Design review of a minibinder against a Chryseobacterium DUF7079 domain-containing protein

The target is a DUF7079 domain-containing protein from Chryseobacterium: MGEESLENRKQVWVALSELYLDTELQESDFTYMAKILFESSFTFDEIKRIDQYEVFPVLFSNLLSPAGEWAGFNEPILVKNIMKWIETRSKLDIFAVKCIYLFYGKINRSYWKRIEEIYNQIDGESHR

The starting design is a 68-residue minibinder: QRRRRPPAGMSPAQRERRRERIEAAEALERLAVSILERSGNPELAELVRKLFSEGNIPKAIKIVALAV

Backbone model:
Amino acid sequence: MGEESLENRKQVWVALSELYLDTELQESDFTYMAKILFESSFTFDEIKRIDQYEVFPVLFSNLLSPAGEWAGFNEPILVKNIMKWIETRSKLDIFAVKCIYLFYGKINRSYWKRIEEIYNQIDGESHR
Amino acid sequence: QRRRRPPAGMSPAQRERRRERIEAAEALERLAVSILERSGNPELAELVRKLFSEGNIPKAIKIVALAV
């Protein structure tokens, strides 16, 4: 809940935003993301909830765009939009997110599998 | 940090993933419209079709939730 935790959360948002770029992610992208996610100190379950309820609602429309962002989101604007979403979302907004996620959330399944594998590898190495 | 991005454009894998997203939107739209028509709200069903065509899926789903 402190300022360090919020800064870690912002870094998680930016890392997760890669899932919503209009490009095909590569192994170096998964490695980059997994490292940032591990260093955030959030659990992987917390990271998945941050994605579903904080990042996905703001960015999933980029996946629908014929000419979506592919190089990287503007980070200050991204952070501002996510914070506004968190501050203004209603229970109805959250219900809508859950419904939409049932149809869209599995699209990134293979990416999530690879990210989690690398995350767990980093975690195992750090505890040996 | 290493950042490497392919040039702009769409690979076969990107095209397939985009197609899957479009199909998900179409399935969700069909369900939303069906719910509204079965509940006696055909005018809202047409509004929802318009919202899906515009990409405003969150508003469309909220309309369904409030109508039923």

Every structure and every effect on binding described here comes from computational prediction, and none has been measured.

Changing the binder's arginine 5 to alanine leaves predicted binding about where it was. Arg5, in the N-terminal loop, forms a salt bridge with target Asp29, whereas alanine only grazes target Trp70. Binder Arg17 gains a hydrogen bond to the backbone of target Ile107. The salt bridge appears dispensable, and the starting sequence remains the working design.

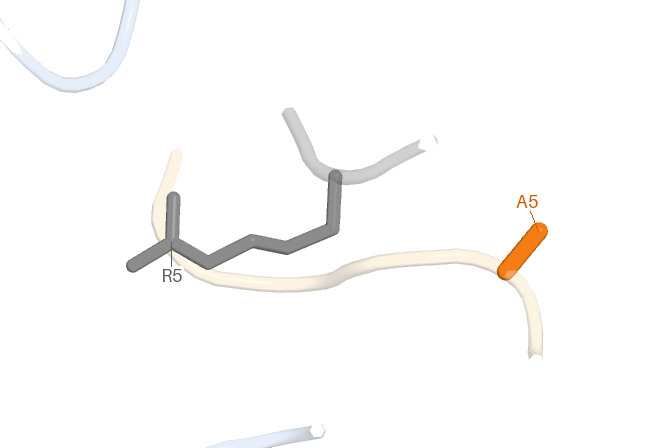
Arginine 5 to alanine, with the old binder laid onto the new pose, the old side chain gray and the new orange; target residues, otherwise blue, are too distant to be drawn. Each close-up shows one of several predicted models, with close polar atoms joined by dashes; the discussion ignores those that don't recur across predictions.

If binder arginine 18 is changed to tyrosine, predicted binding is poorer. From helix 1, Arg18 forms a salt bridge with target Asp22, hydrogen-bonds to the Ser65 backbone and rests against Pro66. Tyrosine only skims the target from Leu63 to Pro66, probably too little to repay the lost polar contacts.

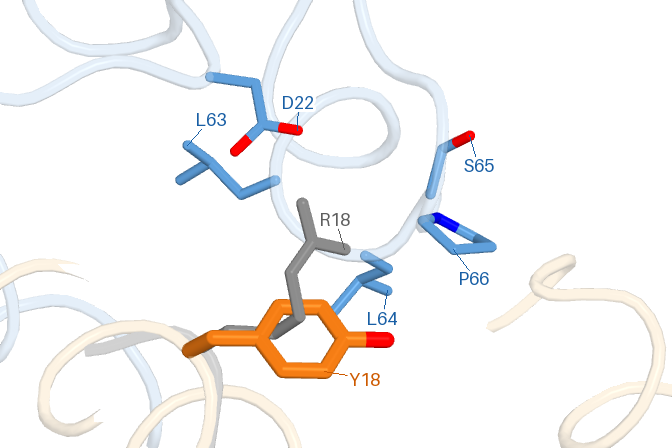
Arginine 18 to tyrosine, with target Asp22 and Leu63 through Pro66.

Once the mutation of arginine 18 to phenylalanine is in the binder, modelled affinity is lower. The ring lies against target Leu64, Ser65 and Pro66, and binder Ile22 also reaches Leu64. This added packing apparently cannot replace the polar contacts of Arg18, or the hydrogen bond from binder Arg21 to the target's Leu63 backbone, which also disappears.

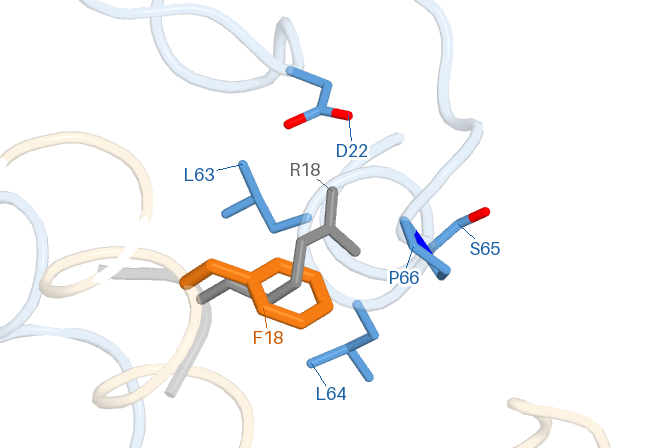
Arginine 18 to phenylalanine, with target Asp22 and Leu63 through Pro66.

Computationally, the mutant carrying arginine 5 to lysine binds comparably to the working design. Lysine keeps the positive charge but loses the salt bridge to target Asp29 and merely brushes Trp70, again suggesting that this bridge contributes little. The mutation is not kept.

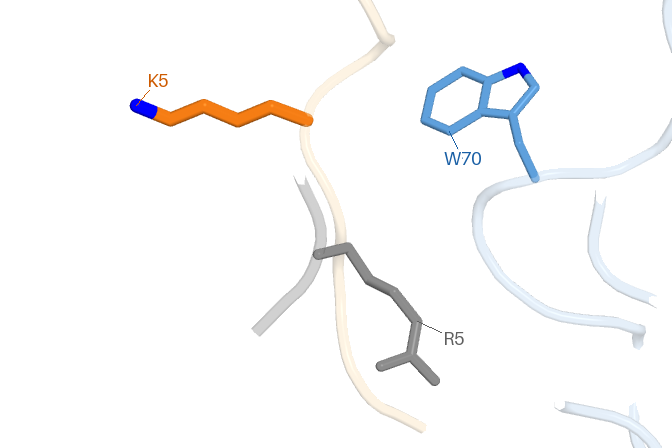
Arginine 5 to lysine near target Trp70, with the old binder laid onto the new pose.

The alanine 24 to glutamine mutant is predicted to engage the target far less strongly than the working design. Ala24, in helix 1, sets its methyl group against target Phe103 and Tyr104. A longer, polar side chain plausibly suits this aromatic surface badly, but the mutant cannot be placed reliably on the target, so its contacts are unknown.

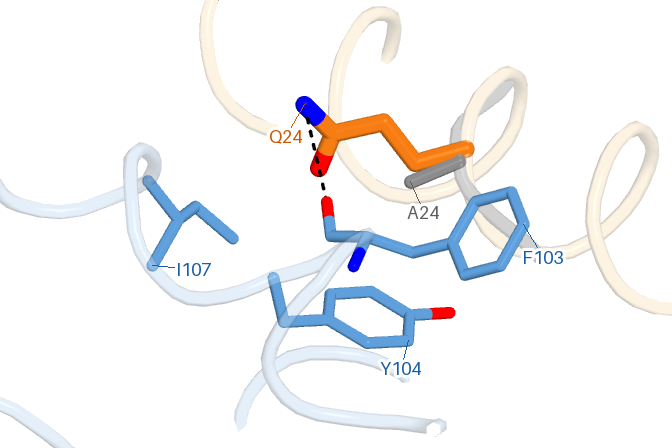
Alanine 24 to glutamine, with target Phe103, Tyr104 and Ile107.

In silico, the affinity of the arginine 18 to leucine mutant declines sharply relative to the working design. Leucine gives up the interactions with target Asp22, Ser65 and Pro66 and finds no lasting replacement, perhaps because it is both shorter and nonpolar. A new hydrogen bond from binder Arg17 to the target's Thr23 backbone does not compensate.

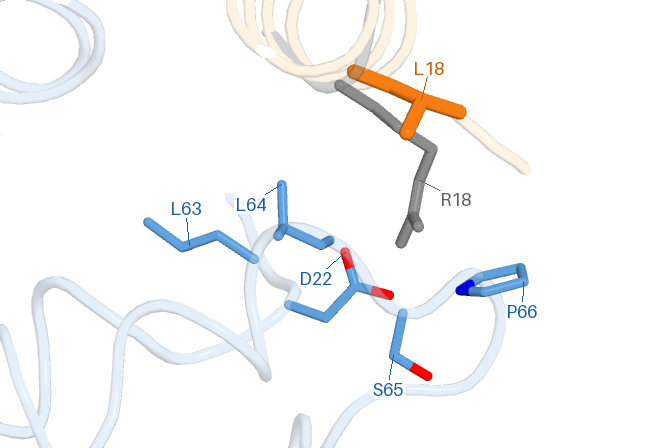
Arginine 18 to leucine, with target Asp22 and Leu63 through Pro66.

Proline 58 to leucine, placed in the working design, shifts predicted binding favorably. In helix 3, Pro58 touches target Phe60 and Ile100. Leucine keeps Ile100 and exchanges Phe60 for the target's Trp85 and Ala96. Its longer side chain probably fills this hydrophobic patch more fully, and Leu58 joins the working design.

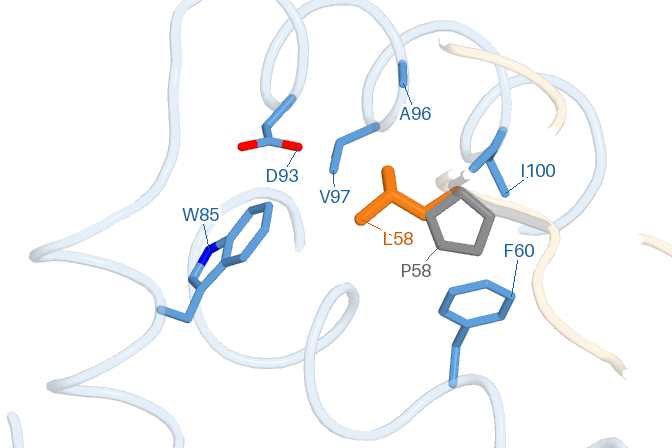
Proline 58 to leucine, with target Phe60, Trp85, Ala96 and Ile100.

If alanine 27 to aspartate and lysine 62 to arginine are made together in the binder, binding is expected to be poorer. Position 27, in helix 1, still meets target Phe103, and position 62, in helix 3, retains its packing with target Leu92 and Asp93 and its salt bridge to the latter. The contacts therefore do not explain the decline. A carboxylate beside an aromatic ring may be costly, but neither mutation is tested alone.

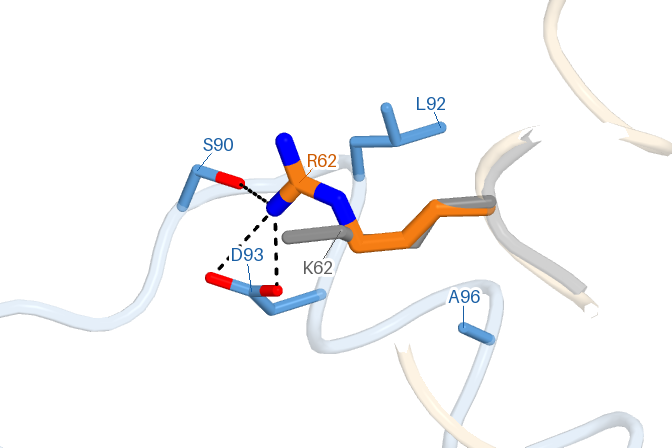
Lysine 62 to arginine, with target Ser90, Leu92, Asp93 and Ala96.

Once arginine 5 to proline and arginine 21 to threonine are both in the binder, predicted affinity is higher. Position 5 is marginal to the interface before and after. In helix 1, Arg21 hydrogen-bonds to the target's Leu63 backbone and lies against Leu63 and Ile107, while the compact threonine nestles among target Leu63, Leu64 and Tyr104.

Nearby, binder Ala13 now meets target Glu24, and binder Gln14 and Arg17 gain hydrogen bonds to the backbones of target Asp22 and Leu19, respectively. Arg17 leaves target Tyr111, and binder Arg18 loses its salt bridge to Asp22. Helix 1 may be settling into a better fit, although neither mutation can be credited alone. Both are carried forward.

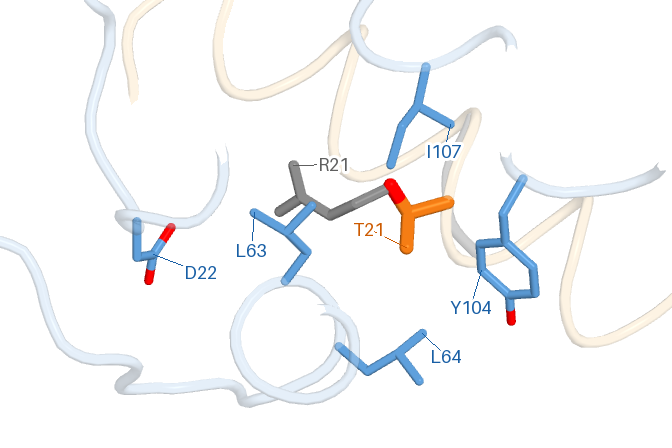
Arginine 21 to threonine, with target Leu63, Leu64, Tyr104 and Ile107.

Computationally, the mutant carrying glutamate 20 to glutamine and isoleucine 57 to leucine binds much like the working design. Either residue at position 20 only grazes target Ile107, and either isomer at 57, in helix 3, covers target Phe60, Ile100 and Tyr104. Binder Ile61 gains contact with target Cys99, while binder Arg2 and Arg18 lose polar links to target Glu18 and Leu63, respectively. The pair is not kept.

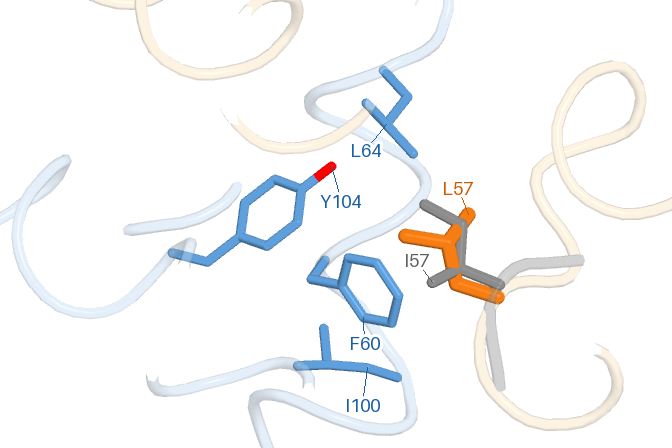
Isoleucine 57 to leucine, with target Phe60, Leu64, Ile100 and Tyr104.

The alanine 24 to tryptophan mutant is modelled as engaging the target less strongly than the working design. The indole retains target Phe103 and Tyr104 and adds Ile107. However, the backbone of binder Ala25 loses its hydrogen bond to Tyr104, binder Arg17 loses its bond to the target's Leu21 backbone, and binder Arg2 parts from target Glu18. The bulk may keep helix 1 from seating closely.

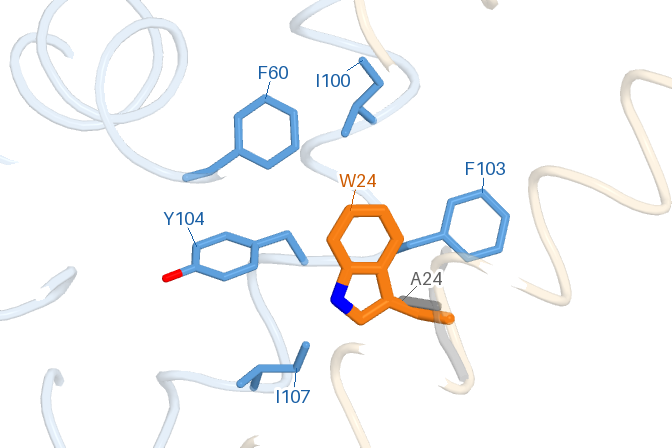
Alanine 24 to tryptophan, with target Phe103, Tyr104 and Ile107.

In silico, the affinity of the arginine 17 to tryptophan mutant falls below that of the working design. Arg17, in helix 1, hydrogen-bonds to target Asn108 and to the backbones of Leu19, Leu21 and Thr23. Tryptophan keeps the packing against target Ile107 and adds Leu63, but makes none of those bonds. Binder Arg18 regains its salt bridge to target Asp22 while losing bonds to the Leu63 and Leu64 backbones, and binder Arg2 leaves target Tyr32. The site seems to need arginine's spread of hydrogen-bond donors.

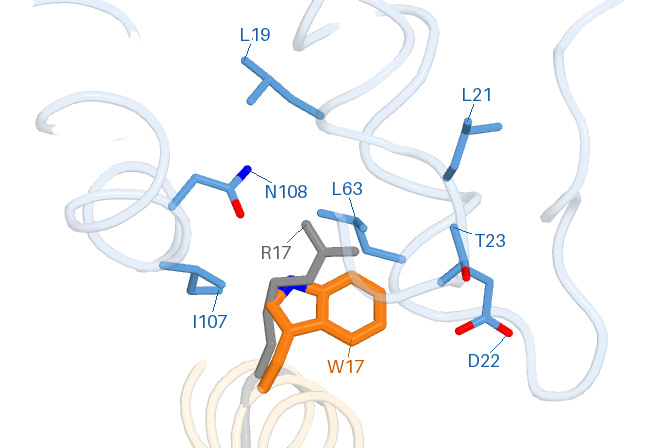
Arginine 17 to tryptophan, with target Leu19, Leu21, Thr23, Leu63, Ile107 and Asn108.

Arginine 18 to tyrosine, placed in the current working design, leaves predicted binding about where it was. Hydrogen bonds to the backbones of target Leu63, Leu64 and Ser65 give way to packing against Pro66. Binder Arg4 and Met10 pick up target Thr23 and Pro66, respectively, while binder Arg2 and Arg17 let go of target Glu18 and Ile107. The same mutation was harmful earlier, possibly because Arg18 then had a salt bridge to lose. Arginine stays.

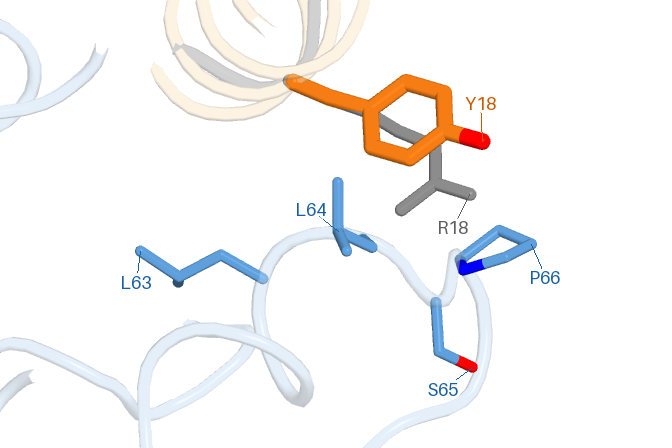
Arginine 18 to tyrosine, with target Leu63, Leu64, Ser65 and Pro66.

If binder leucine 31 is changed to isoleucine, binding is expected to be comparable. Both side chains reach from helix 1 to target Phe103, which suggests that this hydrophobic contact tolerates either branching pattern. The working design keeps leucine.

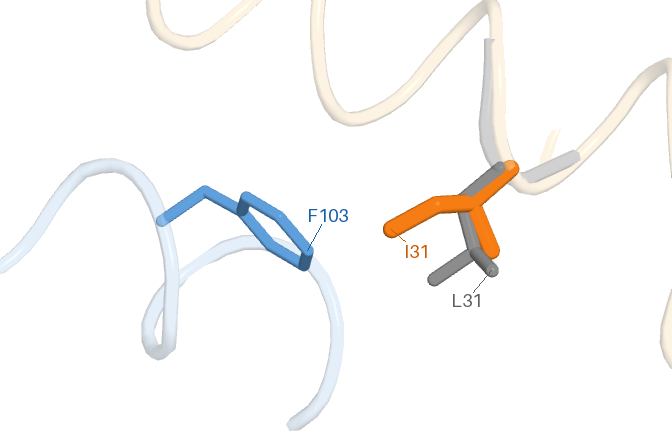
Leucine 31 to isoleucine, with target Phe103.

Once arginine 4 to phenylalanine and lysine 62 to glutamine are in the binder, computed affinity is lower. In the loop, Arg4 forms salt bridges with target Glu18 and Asp29 and leans on Trp70, whereas phenylalanine only brushes Trp70. Gln62 stays against target Leu92 but replaces the Asp93 salt bridge with a hydrogen bond. Binder Arg2 also loses target Glu18 and Tyr32, and binder Arg18 its bond to target Leu63, though binder Thr21 gains target Ile107. Lost charge pairing is a plausible cause, but it cannot be assigned to either site.

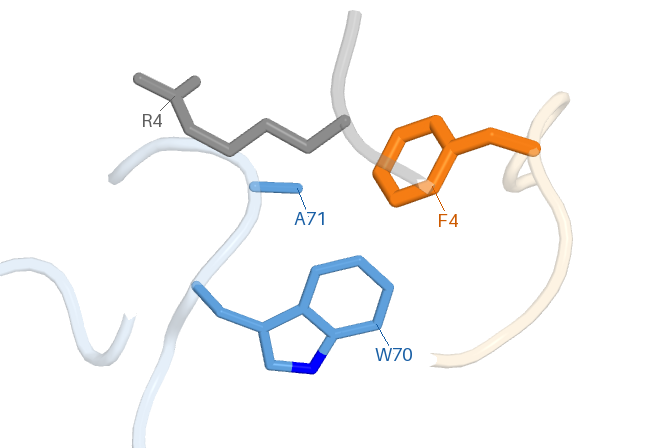
Arginine 4 to phenylalanine near target Trp70 and Ala71, with the old binder laid onto the new pose.

Computationally, the mutant carrying proline 7 to leucine and leucine 58 to methionine binds comparably to the working design. Met58 keeps target Trp85, Ala96 and Ile100 and extends to Asp93 and Val97, while position 7 in the binder's loop loses its hold on target Trp70. Binder Arg2 leaves target Tyr32, and binder Gln14 loses its bond to target Asp22. Gains and losses may cancel, or each may be minor. Neither mutation is kept.

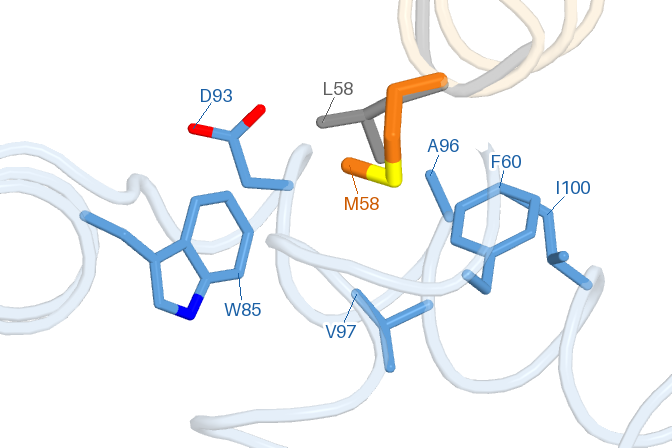
Leucine 58 to methionine, with target Trp85, Asp93, Ala96, Val97 and Ile100.

The alanine 25 to histidine mutant is predicted to engage the target more strongly than the working design. Ala25, in helix 1, hydrogen-bonds to target Tyr104 through its backbone. Histidine also bonds to Tyr104 and adds packing against target Leu64. That extra contact probably accounts for the gain, which comes even though binder Gln14 loses its bond to the target's Asp22 backbone. His25 joins the working design.

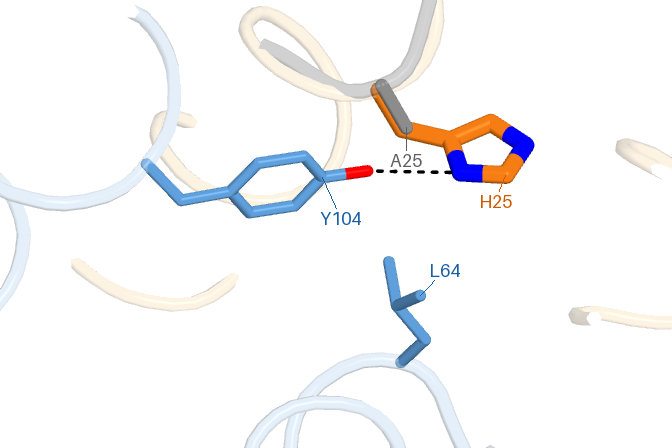
Alanine 25 to histidine, with target Leu64 and Tyr104.

In silico, the affinity of the mutant with arginine 2 to proline and arginine 4 to proline is on par with the working design. Arg2 pairs with target Asp29 and touches Tyr32, and Arg4 pairs with target Glu18 and Asp29 and touches Ala71. Neither proline holds a stable contact, and binder Pro7 leaves target Trp70. Binder Arg3, however, takes over the salt bridges to Glu18 and Asp29, which may explain the tolerance. The pair is not adopted.

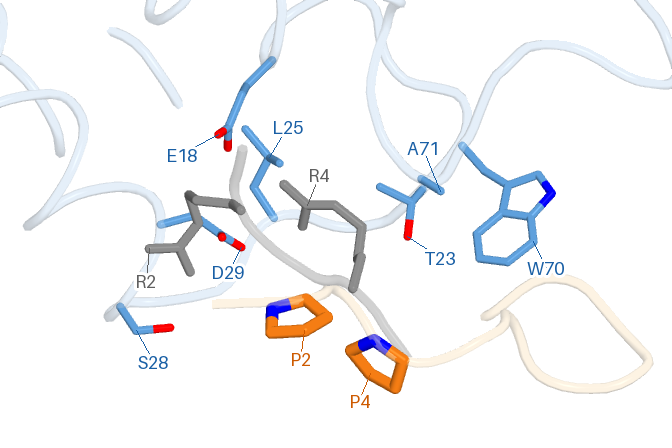
Arginine 2 to proline and arginine 4 to proline, with target Glu18, Asp29, Trp70 and Ala71.

The best design overall carries arginine 5 to proline, arginine 21 to threonine, alanine 25 to histidine and proline 58 to leucine. It is predicted to bind far better than the starting design, and its interface is modelled with confidence.

Its sequence is: QRRRPPPAGMSPAQRERRRETIEAHEALERLAVSILERSGNPELAELVRKLFSEGNILKAIKIVALAV

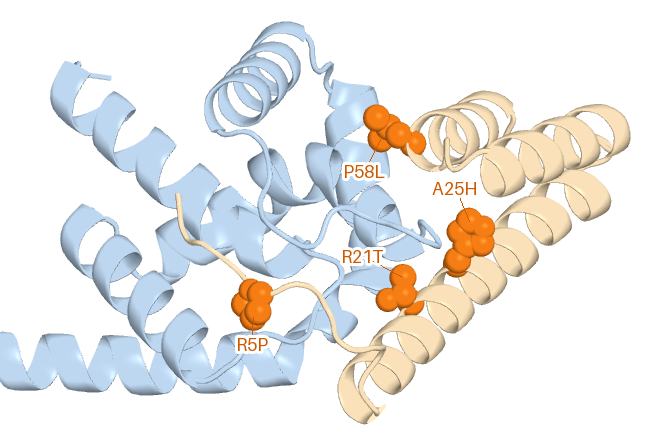
The whole final complex, with the target pale blue, the binder pale orange and side chains that differ from the start as orange spheres.

The predictions favor a binder that covers the target's hydrophobic surface with helices 1 and 3. Binder Ala24, Ala27, Leu28 and Leu31 gather around target Phe103, while binder Ile57, Leu58 and Ile61 surround target Ile100. Position 58 does better with leucine than proline, and position 25 benefits from a histidine that both packs and hydrogen-bonds. Position 24 is best left as alanine, since glutamine and tryptophan both lower predicted binding. A compact threonine fits at 21, although its benefit is seen only alongside Pro5.

Around that core, the predictions favor hydrogen-bond donors and positive charge. Binder Arg17 should keep its bonds to the target's backbone and Asn108, and arginine remains the safest choice at binder position 18. Lys62 is worth retaining opposite target Asp93, though the evidence comes only from paired mutations. The binder's N-terminal loop seems to want an arginine within reach of target Glu18 and Asp29, with some freedom in its position. The main things to avoid are bulk or polarity at position 24 and trading the polar contacts of Arg17 or Arg18 for hydrophobic packing alone.